Substitutions in a minibinder against a Bdellovibrionales thioredoxin family protein

The surface covered by the binder took in the target's N-terminus, a patch around a proline and a tyrosine, and several loops bearing aromatic and charged side chains. The target was a thioredoxin family protein from Bdellovibrionales, possibly a single domain of it. All structures were predicted, and the binding outcomes were computed from their interfaces rather than measured.

Target sequence: MALTYSPKSQGDLKVPEFSLKDVFGKTVDLRELSSKKVFCLMFICNHCPYVKAIEDRLIALAQNFSNESEIQFAAVCSNDPSDYEEDSIENLKARAVEKKYPFPYLVDESQELARMLGAVCTPDLYVFDRQGSVFYRGRLDDSWRDPAKVESEDLKEALLAALTGKDAPVEQIPSMGCSIKWKVDPS

Starting binder sequence: QHFPVPPGLTEAQLKTEVKDSLKYWSNLVEDGASEEEIEKAHFRHEAYSRALFEHQVREARRRRQ

Predicted structure:
């Protein structure tokens, strides 16, 4: 199997005590950002064709919740940009501005966030409940390449379930994506 | 699926293949190619990406000698 899928989540994952910069250089504390909210954290990048195919739907989903004070979205790129220039901080910023991202785009330069959460691909989509515990990890929907063929809006339904106090979905279908590009020598 | 990366490629050649295979893969997705063709292009790109990474790890270890 050569396709990269997100692993199923472990039930004990929590929003980490961790700070990182957004694409504008502003430091973001994840616990403060997500405090007492349903938190949707999306591992993405600019270069991945699977992310490009669903990007507008991720943006639209976040916009549909823009008046909901109890839900927070954030995107994060953990890729080493050395051979993926589209994922450079400059180009991540340019993409966020061009597409008018309604959420912060975080830069996981140390790749510690990806390691803490066990992220291995983009897209890899997490929902944390108001207590900061993982509620959902999986795909956006059942039709990554063709929005006209979507029959299951898995992420949206998970967000609504978390918001309304319902149980997490029993089946959480993994996201298919591009492997995260790890740094060779962090020192 | 499997994509055999040719042996003996230089770092510069591997970087070129990573870039070219990514562009090829992206174009197939944009052009609405079959899922089979898209999966093959994905395998090709990821194979070159892994080969480049492994080459760079070997070079880093060699510099410590």
């Amino acid at each position: 199997m050569a396709l990269t899928y997100s692993p199923k989540s472990q039930g004990d994952l929590k929003v980490p005590e961790f700070s990182l910069k957004d694409v504008f250089g502003k430091t973001v504390d994840l616990r403060e950002l997500s405090s007492k909210k349903v938190f949707c954290l999306m591992f993405i990048c600019n270069h991945c064709p699977y992310v490009k195919a669903i990007e507008d739907r991720l943006i639209a989903l976040a916009q549909n919740f823009s008046n909901e004070s109890e839900i927070q979205f954030a995107a994060v790129c953990s890729n080493d940009p050395s051979d993926y220039e589209e994922d450079s901080i400059e180009n991540l910023k340019a993409r966020a501005v061009e597409k008018k991202y309604p959420f912060p785009y975080l830069v996981d330069e140390s790749q510690e966030l990806a390691r803490m959460l066990g992220a291995v691909c983009t897209p890899d989509l997490y929902v944390f409940d108001r207590q900061g515990s993982v509620f959902y990890r999986g795909r956006l929907d059942d039709s990554w390449r063709d929005p006209a063929k979507v029959e299951s809006e898995d992420l949206k339904e998970a967000l609504l379930a978390a918001l309304t106090g319902k149980d997490a979905p029993v089946e959480q279908i993994p996201s298919m994506g591009c492997s995260i590009k790890w740094k060779v020598d962090p020192s | 699926q499997h994509f055999p990366v040719p042996p003996g490629l230089t770092e510069a050649q591997l970087k070129t293949e990573v870039k070219d295979s990514l562009k090829y893969w992206s174009n197939l997705v944009e052009d609405g190619a079959s899922e089979e063709e898209i999966e093959k292009a994905h395998f090709r790109h990821e194979a070159y990406s892994r080969a480049l990474f492994e080459h760079q790890v070997r070079e880093a270890r060699r510099r410590r000698q």

The 65-residue binder met this surface with two helices and the loop between them. Each variant was made from the running best, initially the starting design, and compared with it.

The first variant carried H42R and was predicted to be a far looser binder. In the second helix, H42 had rested against target L3 and Y50 and hydrogen-bonded to Y50. Arginine kept the Y50 interactions but lost L3, as did binder E39. The compact ring probably fitted between these target residues better than a long, charged chain.

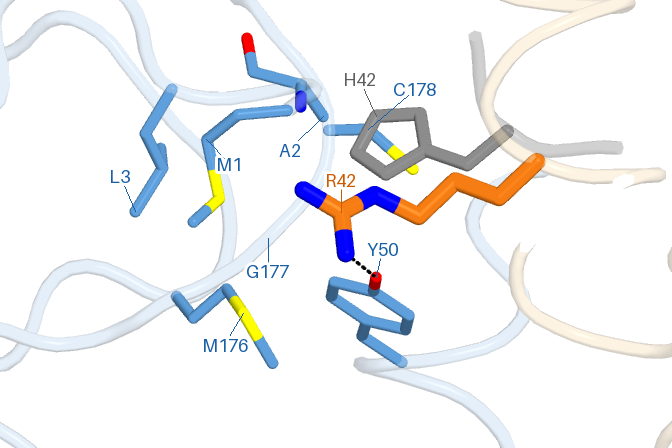
H42R near target L3 and Y50, with the old side chain gray, the new one orange and target residues blue. Each close-up shows one of several predicted models, with close polar atoms joined by dashes; the text goes by what most predictions agree on, which may be fewer bonds.

Introducing V18L and S49A together raised predicted binding. In the first helix, L18 lay against target Y84, as valine had. In the second, A49 gave up the serine's hydrogen bond to Y84 and only grazed Y84 and target K181. A more hydrophobic setting for the tyrosine may have helped, but neither substitution was tested alone. Both were carried forward.

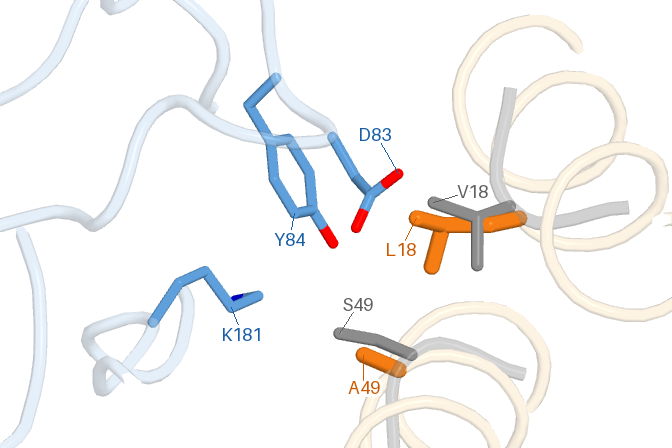
V18L and S49A with target D83, Y84 and K181.

The computed outcome for L52F was a loss. Both side chains at this second-helix position touched target D83, but binder K15 no longer packed against D83, and a salt bridge from binder E35 to target R145 disappeared. The rigid ring may have fitted less well beside the aspartate.

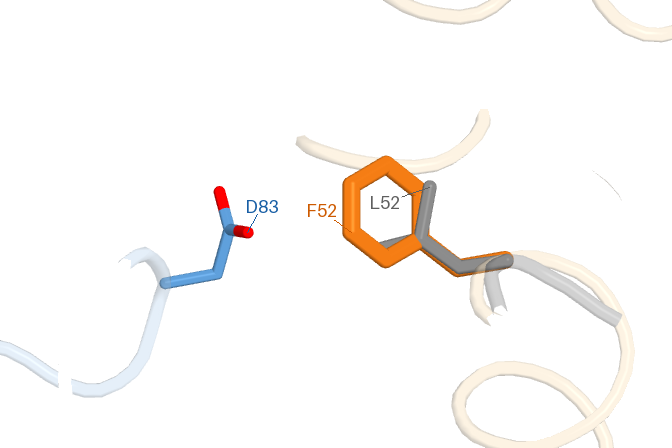
L52F beside target D83.

With L22A, the binder was expected to bind far less avidly. L22 had reached from the first helix to target H47 and Y84. The variant could not be placed reliably on the target, so its contacts were unknown. A methyl group was presumably too small to fill the space between those rings.

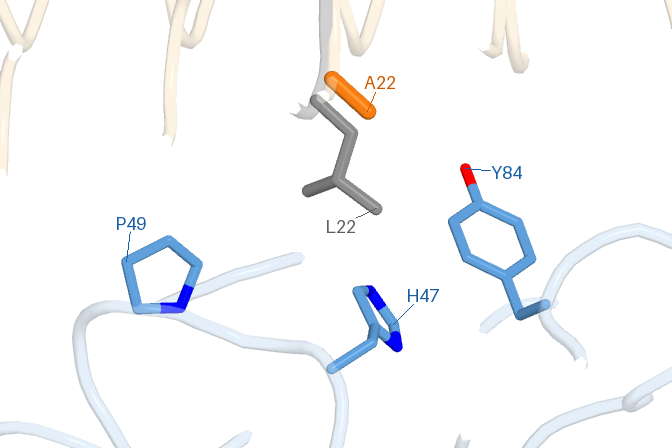
L22A with target H47, P49 and Y84.

The next substitution, G32Y, hurt predicted binding. The loop glycine had only brushed target R145, whereas Y32 formed a backbone hydrogen bond to it, and binder Q56 gained a hydrogen bond to target D83. These gains did not explain the result, although the loop may have depended on glycine's backbone flexibility.

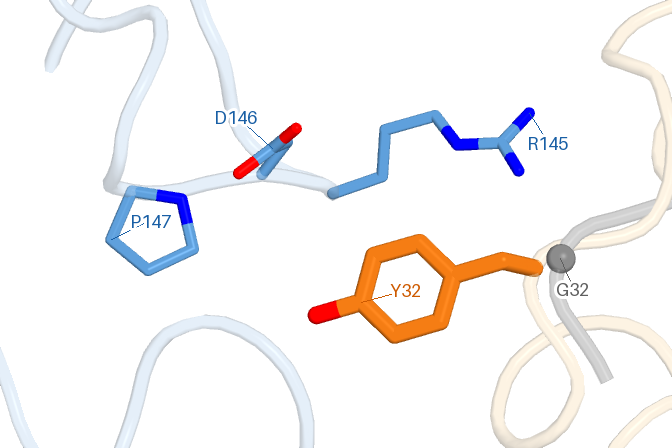
G32Y near target R145, D146 and P147.

L22F weakened predicted affinity. Phenylalanine retained leucine's contact with target H47 but not with Y84. Binder K15 and L52 stopped packing against target D83, while binder L18 gained contact with D83 and binder I38 with target Y50. Together with the alanine result, this suggested that the site suited leucine's intermediate size and branched shape.

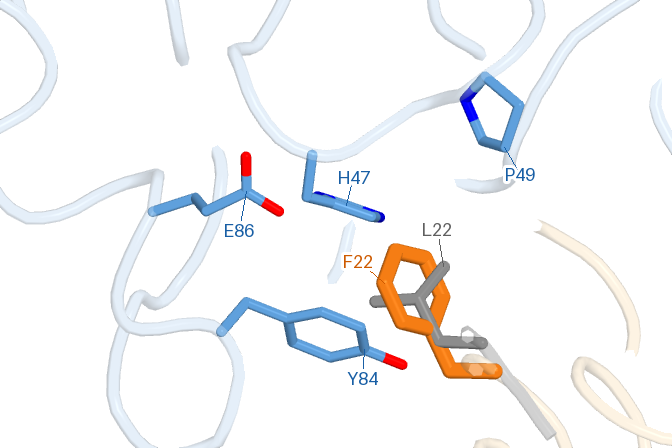
L22F with target H47, P49, Y84 and E86.

The V29P variant was modelled as a much looser binder. Late in the first helix, V29 had contacted target P49 and W144. Proline exchanged these contacts for a backbone hydrogen bond to target R145, and binder E46 lost its hydrogen bond to the backbone of target S179. Lacking an amide hydrogen, proline may also have distorted the helix.

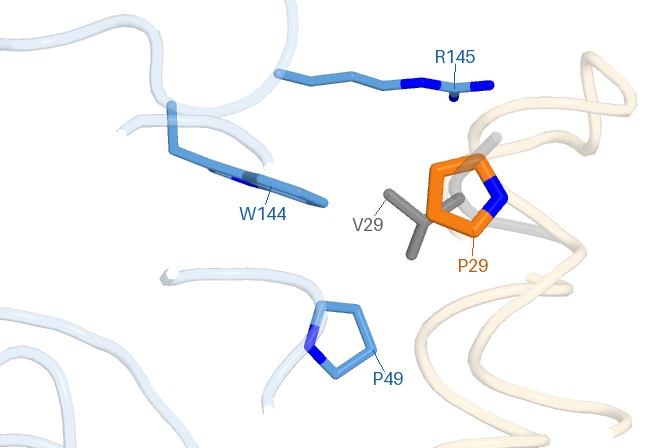
V29P with target P49, W144 and R145.

Introducing Q56K raised predicted binding. Like glutamine, the lysine in the second helix lay against target V184, but it also formed a salt bridge with target D83. Its hydrocarbon stem and charged tip plausibly suited these neighbouring nonpolar and acidic residues, outweighing the loss of the bridge from binder E35 to target R145. Q56K joined the running best.

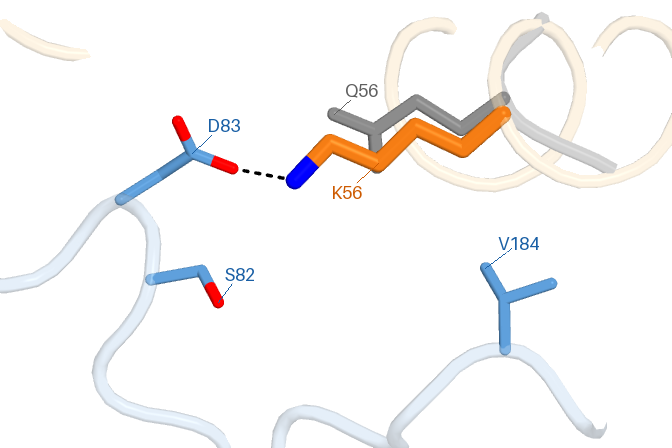
Q56K with target S82, D83 and V184.

For Q1E with K15R, the computed outcome was essentially even. At the binder's N-terminus, Q1 had skimmed target A2, whereas E1 rested against target M1. In the first helix, R15 preserved the lysine's salt bridge to target D83, suggesting that either positive side chain could serve. Neither substitution was kept.

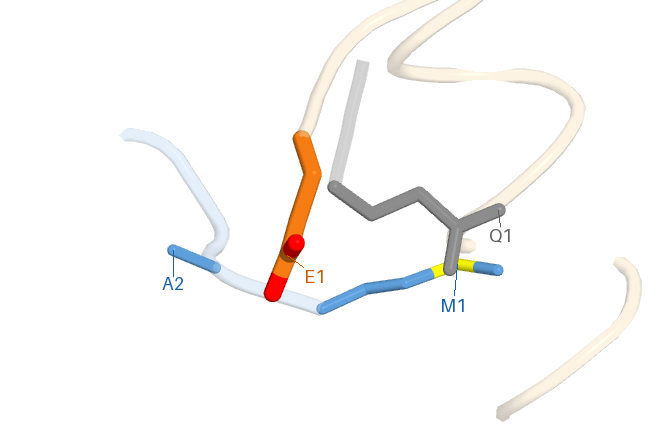
Q1E near target M1 and A2.

With E39Q, the binder was expected to bind about as before. Glutamate and glutamine at this second-helix position both lay against target L3, and binder I38 picked up contact with target W144. The charge appeared unimportant beside a leucine, and the running best kept E39.

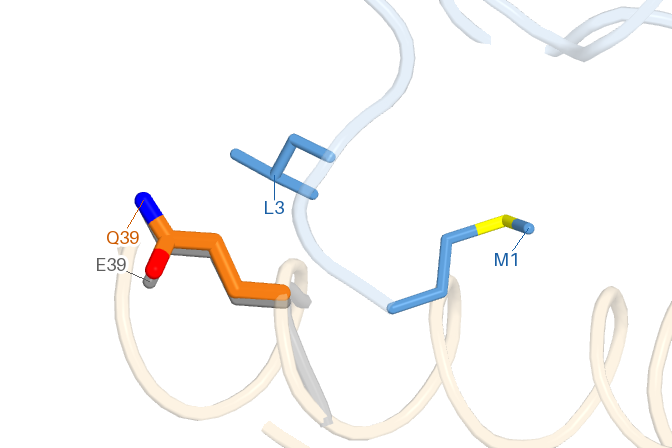
E39Q with target M1 and L3.

The pair A33L and L52A hurt predicted binding. In the loop, L33 kept the backbone hydrogen bond to target R145, while A52 largely withdrew from target D83. Binder L18 shifted from target Y84 to D83, and binder F43 lost target L3. New interactions of binder I38 with R145 and binder K56 with target S82 apparently did not compensate. The loss could not be assigned to either substitution.

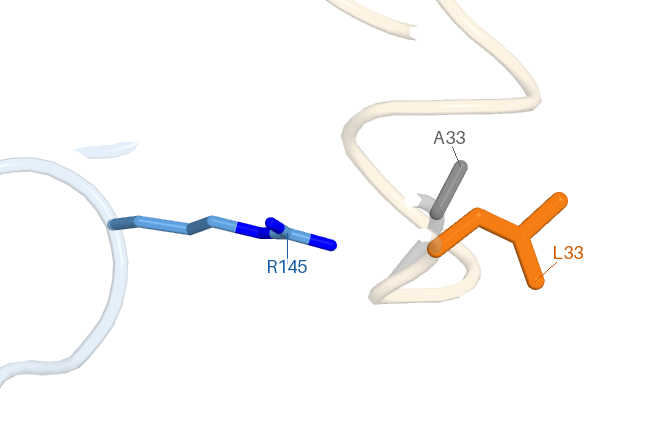
A33L beside target R145.

S34A with L52M left predicted affinity about as it was. Loop position 34 remained at the fringe of target R145, and methionine preserved the contact with target D83. Binder L18 again moved from target Y84 to D83, and binder L22 gained target P49. A flexible aliphatic chain seemed an adequate stand-in for L52, but the pair was not retained.

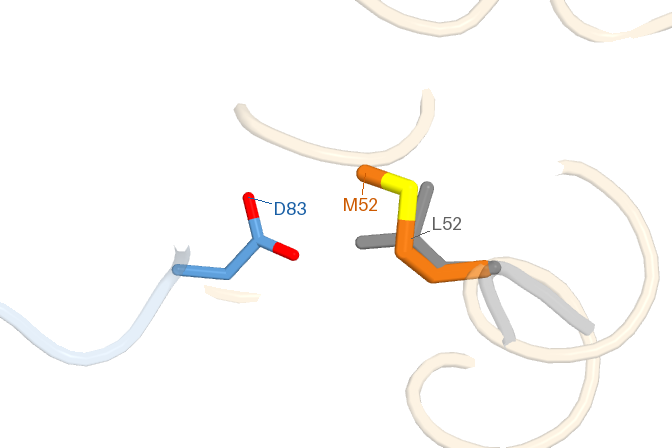
L52M beside target D83.

The K40R variant was modelled as roughly as tight a binder as the running best. In the second helix, K40 had scarcely reached target M1, and arginine made no persistent target contact. This peripheral position probably contributed little, and lysine stayed.

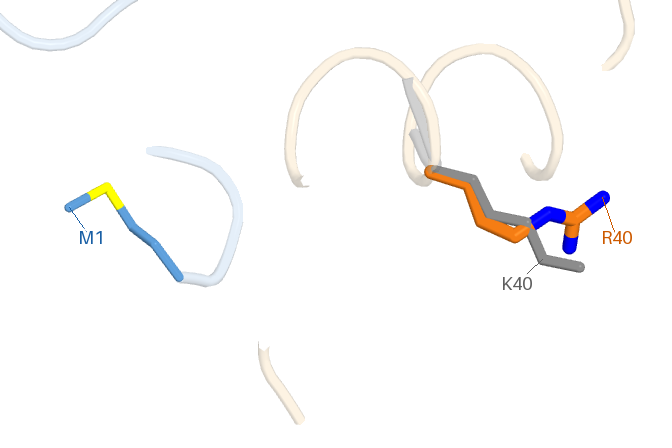
K40R near target M1.

Introducing W25F raised predicted binding. From the first helix, phenylalanine contacted target P49, Y50 and C178, just as tryptophan had. In addition, binder L22 now reached P49 and binder I38 reached target W144. The smaller ring may have let its neighbours settle closer while still covering this hydrophobic patch. W25F was carried forward.

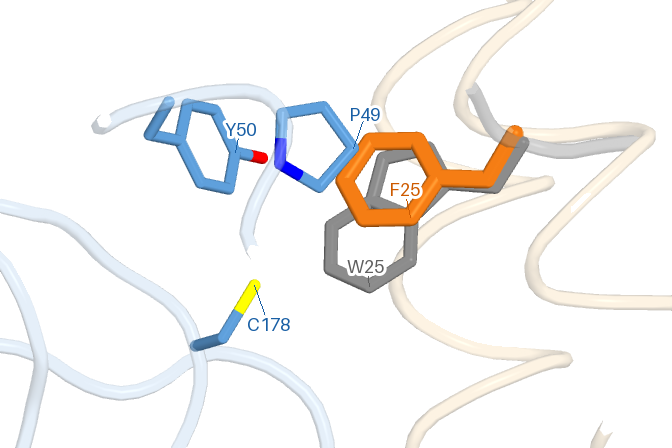
W25F with target P49, Y50 and C178.

The computed outcome for S26T with R50A was neither a clear gain nor a clear loss. In the first helix, S26 had glanced off target P49, and threonine made similarly marginal contact with target H47, P49 and K52. In the second, alanine removed the arginine's faint contact with target M1. Binder L22 lost P49. Both positions appeared peripheral, and the pair was dropped.

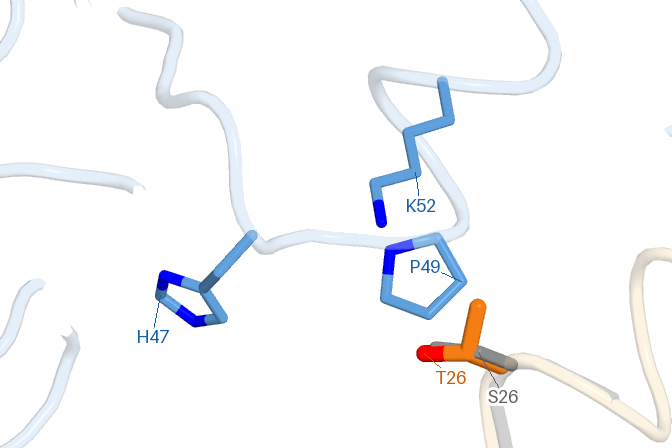
S26T near target H47, P49 and K52.

With E46L, the binder was expected to bind less avidly. From the second helix, E46 had hydrogen-bonded to the backbone and side chain of target S179 and formed a salt bridge with target K181. Leucine could do none of this and only brushed S179, while binder A49 lost its contact with K181. The missing carboxylate most likely accounted for the decline.

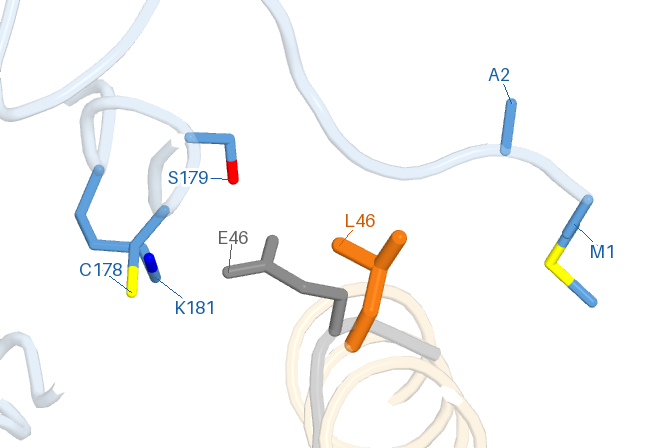
E46L with target C178, S179 and K181.

The best design overall combined V18L, W25F, S49A and Q56K. It was predicted to bind far better than the starting design, and its interface was modelled with confidence.

Final binder sequence: QHFPVPPGLTEAQLKTELKDSLKYFSNLVEDGASEEEIEKAHFRHEAYARALFEHKVREARRRRQ

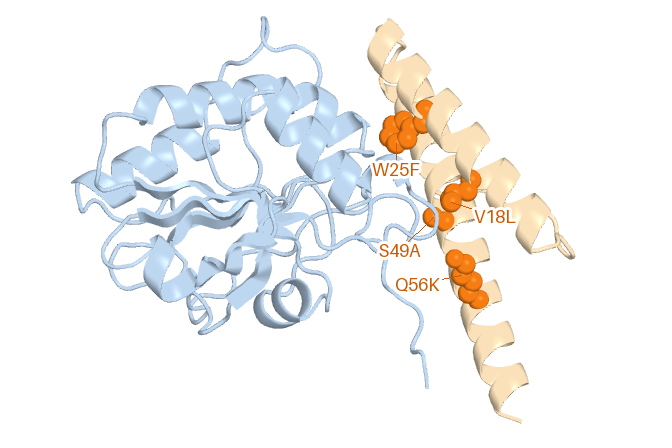
The final complex, with the target pale blue, the binder pale orange and side chains that differ from the start as orange spheres.

For this target, the predictions favored closely fitting hydrophobic side chains along the binder's first helix: leucine at 22 against target H47, P49 and Y84, phenylalanine at 25 over target P49, Y50 and C178, and valine at 29 against target P49 and W144. Leucine at 18 and alanine at 49 were favored as a pair. In the second helix, they favored histidine at 42 between target L3 and Y50, glutamate at 46 for target S179 and K181, and leucine or possibly methionine at 52. Target D83 was best met by lysine at 56, alongside a positive residue at 15. Binder F43, H45 and F53 also contacted the target but were never varied.

The predictions argued most strongly against alanine at 22, proline at 29 and arginine at 42. They also disfavored phenylalanine at 22 or 52, tyrosine in place of the loop glycine at 32, and leucine in place of the charge at 46. The changes tried at binder positions 1, 26, 34, 39, 40 and 50, several of them in pairs, made little predicted difference.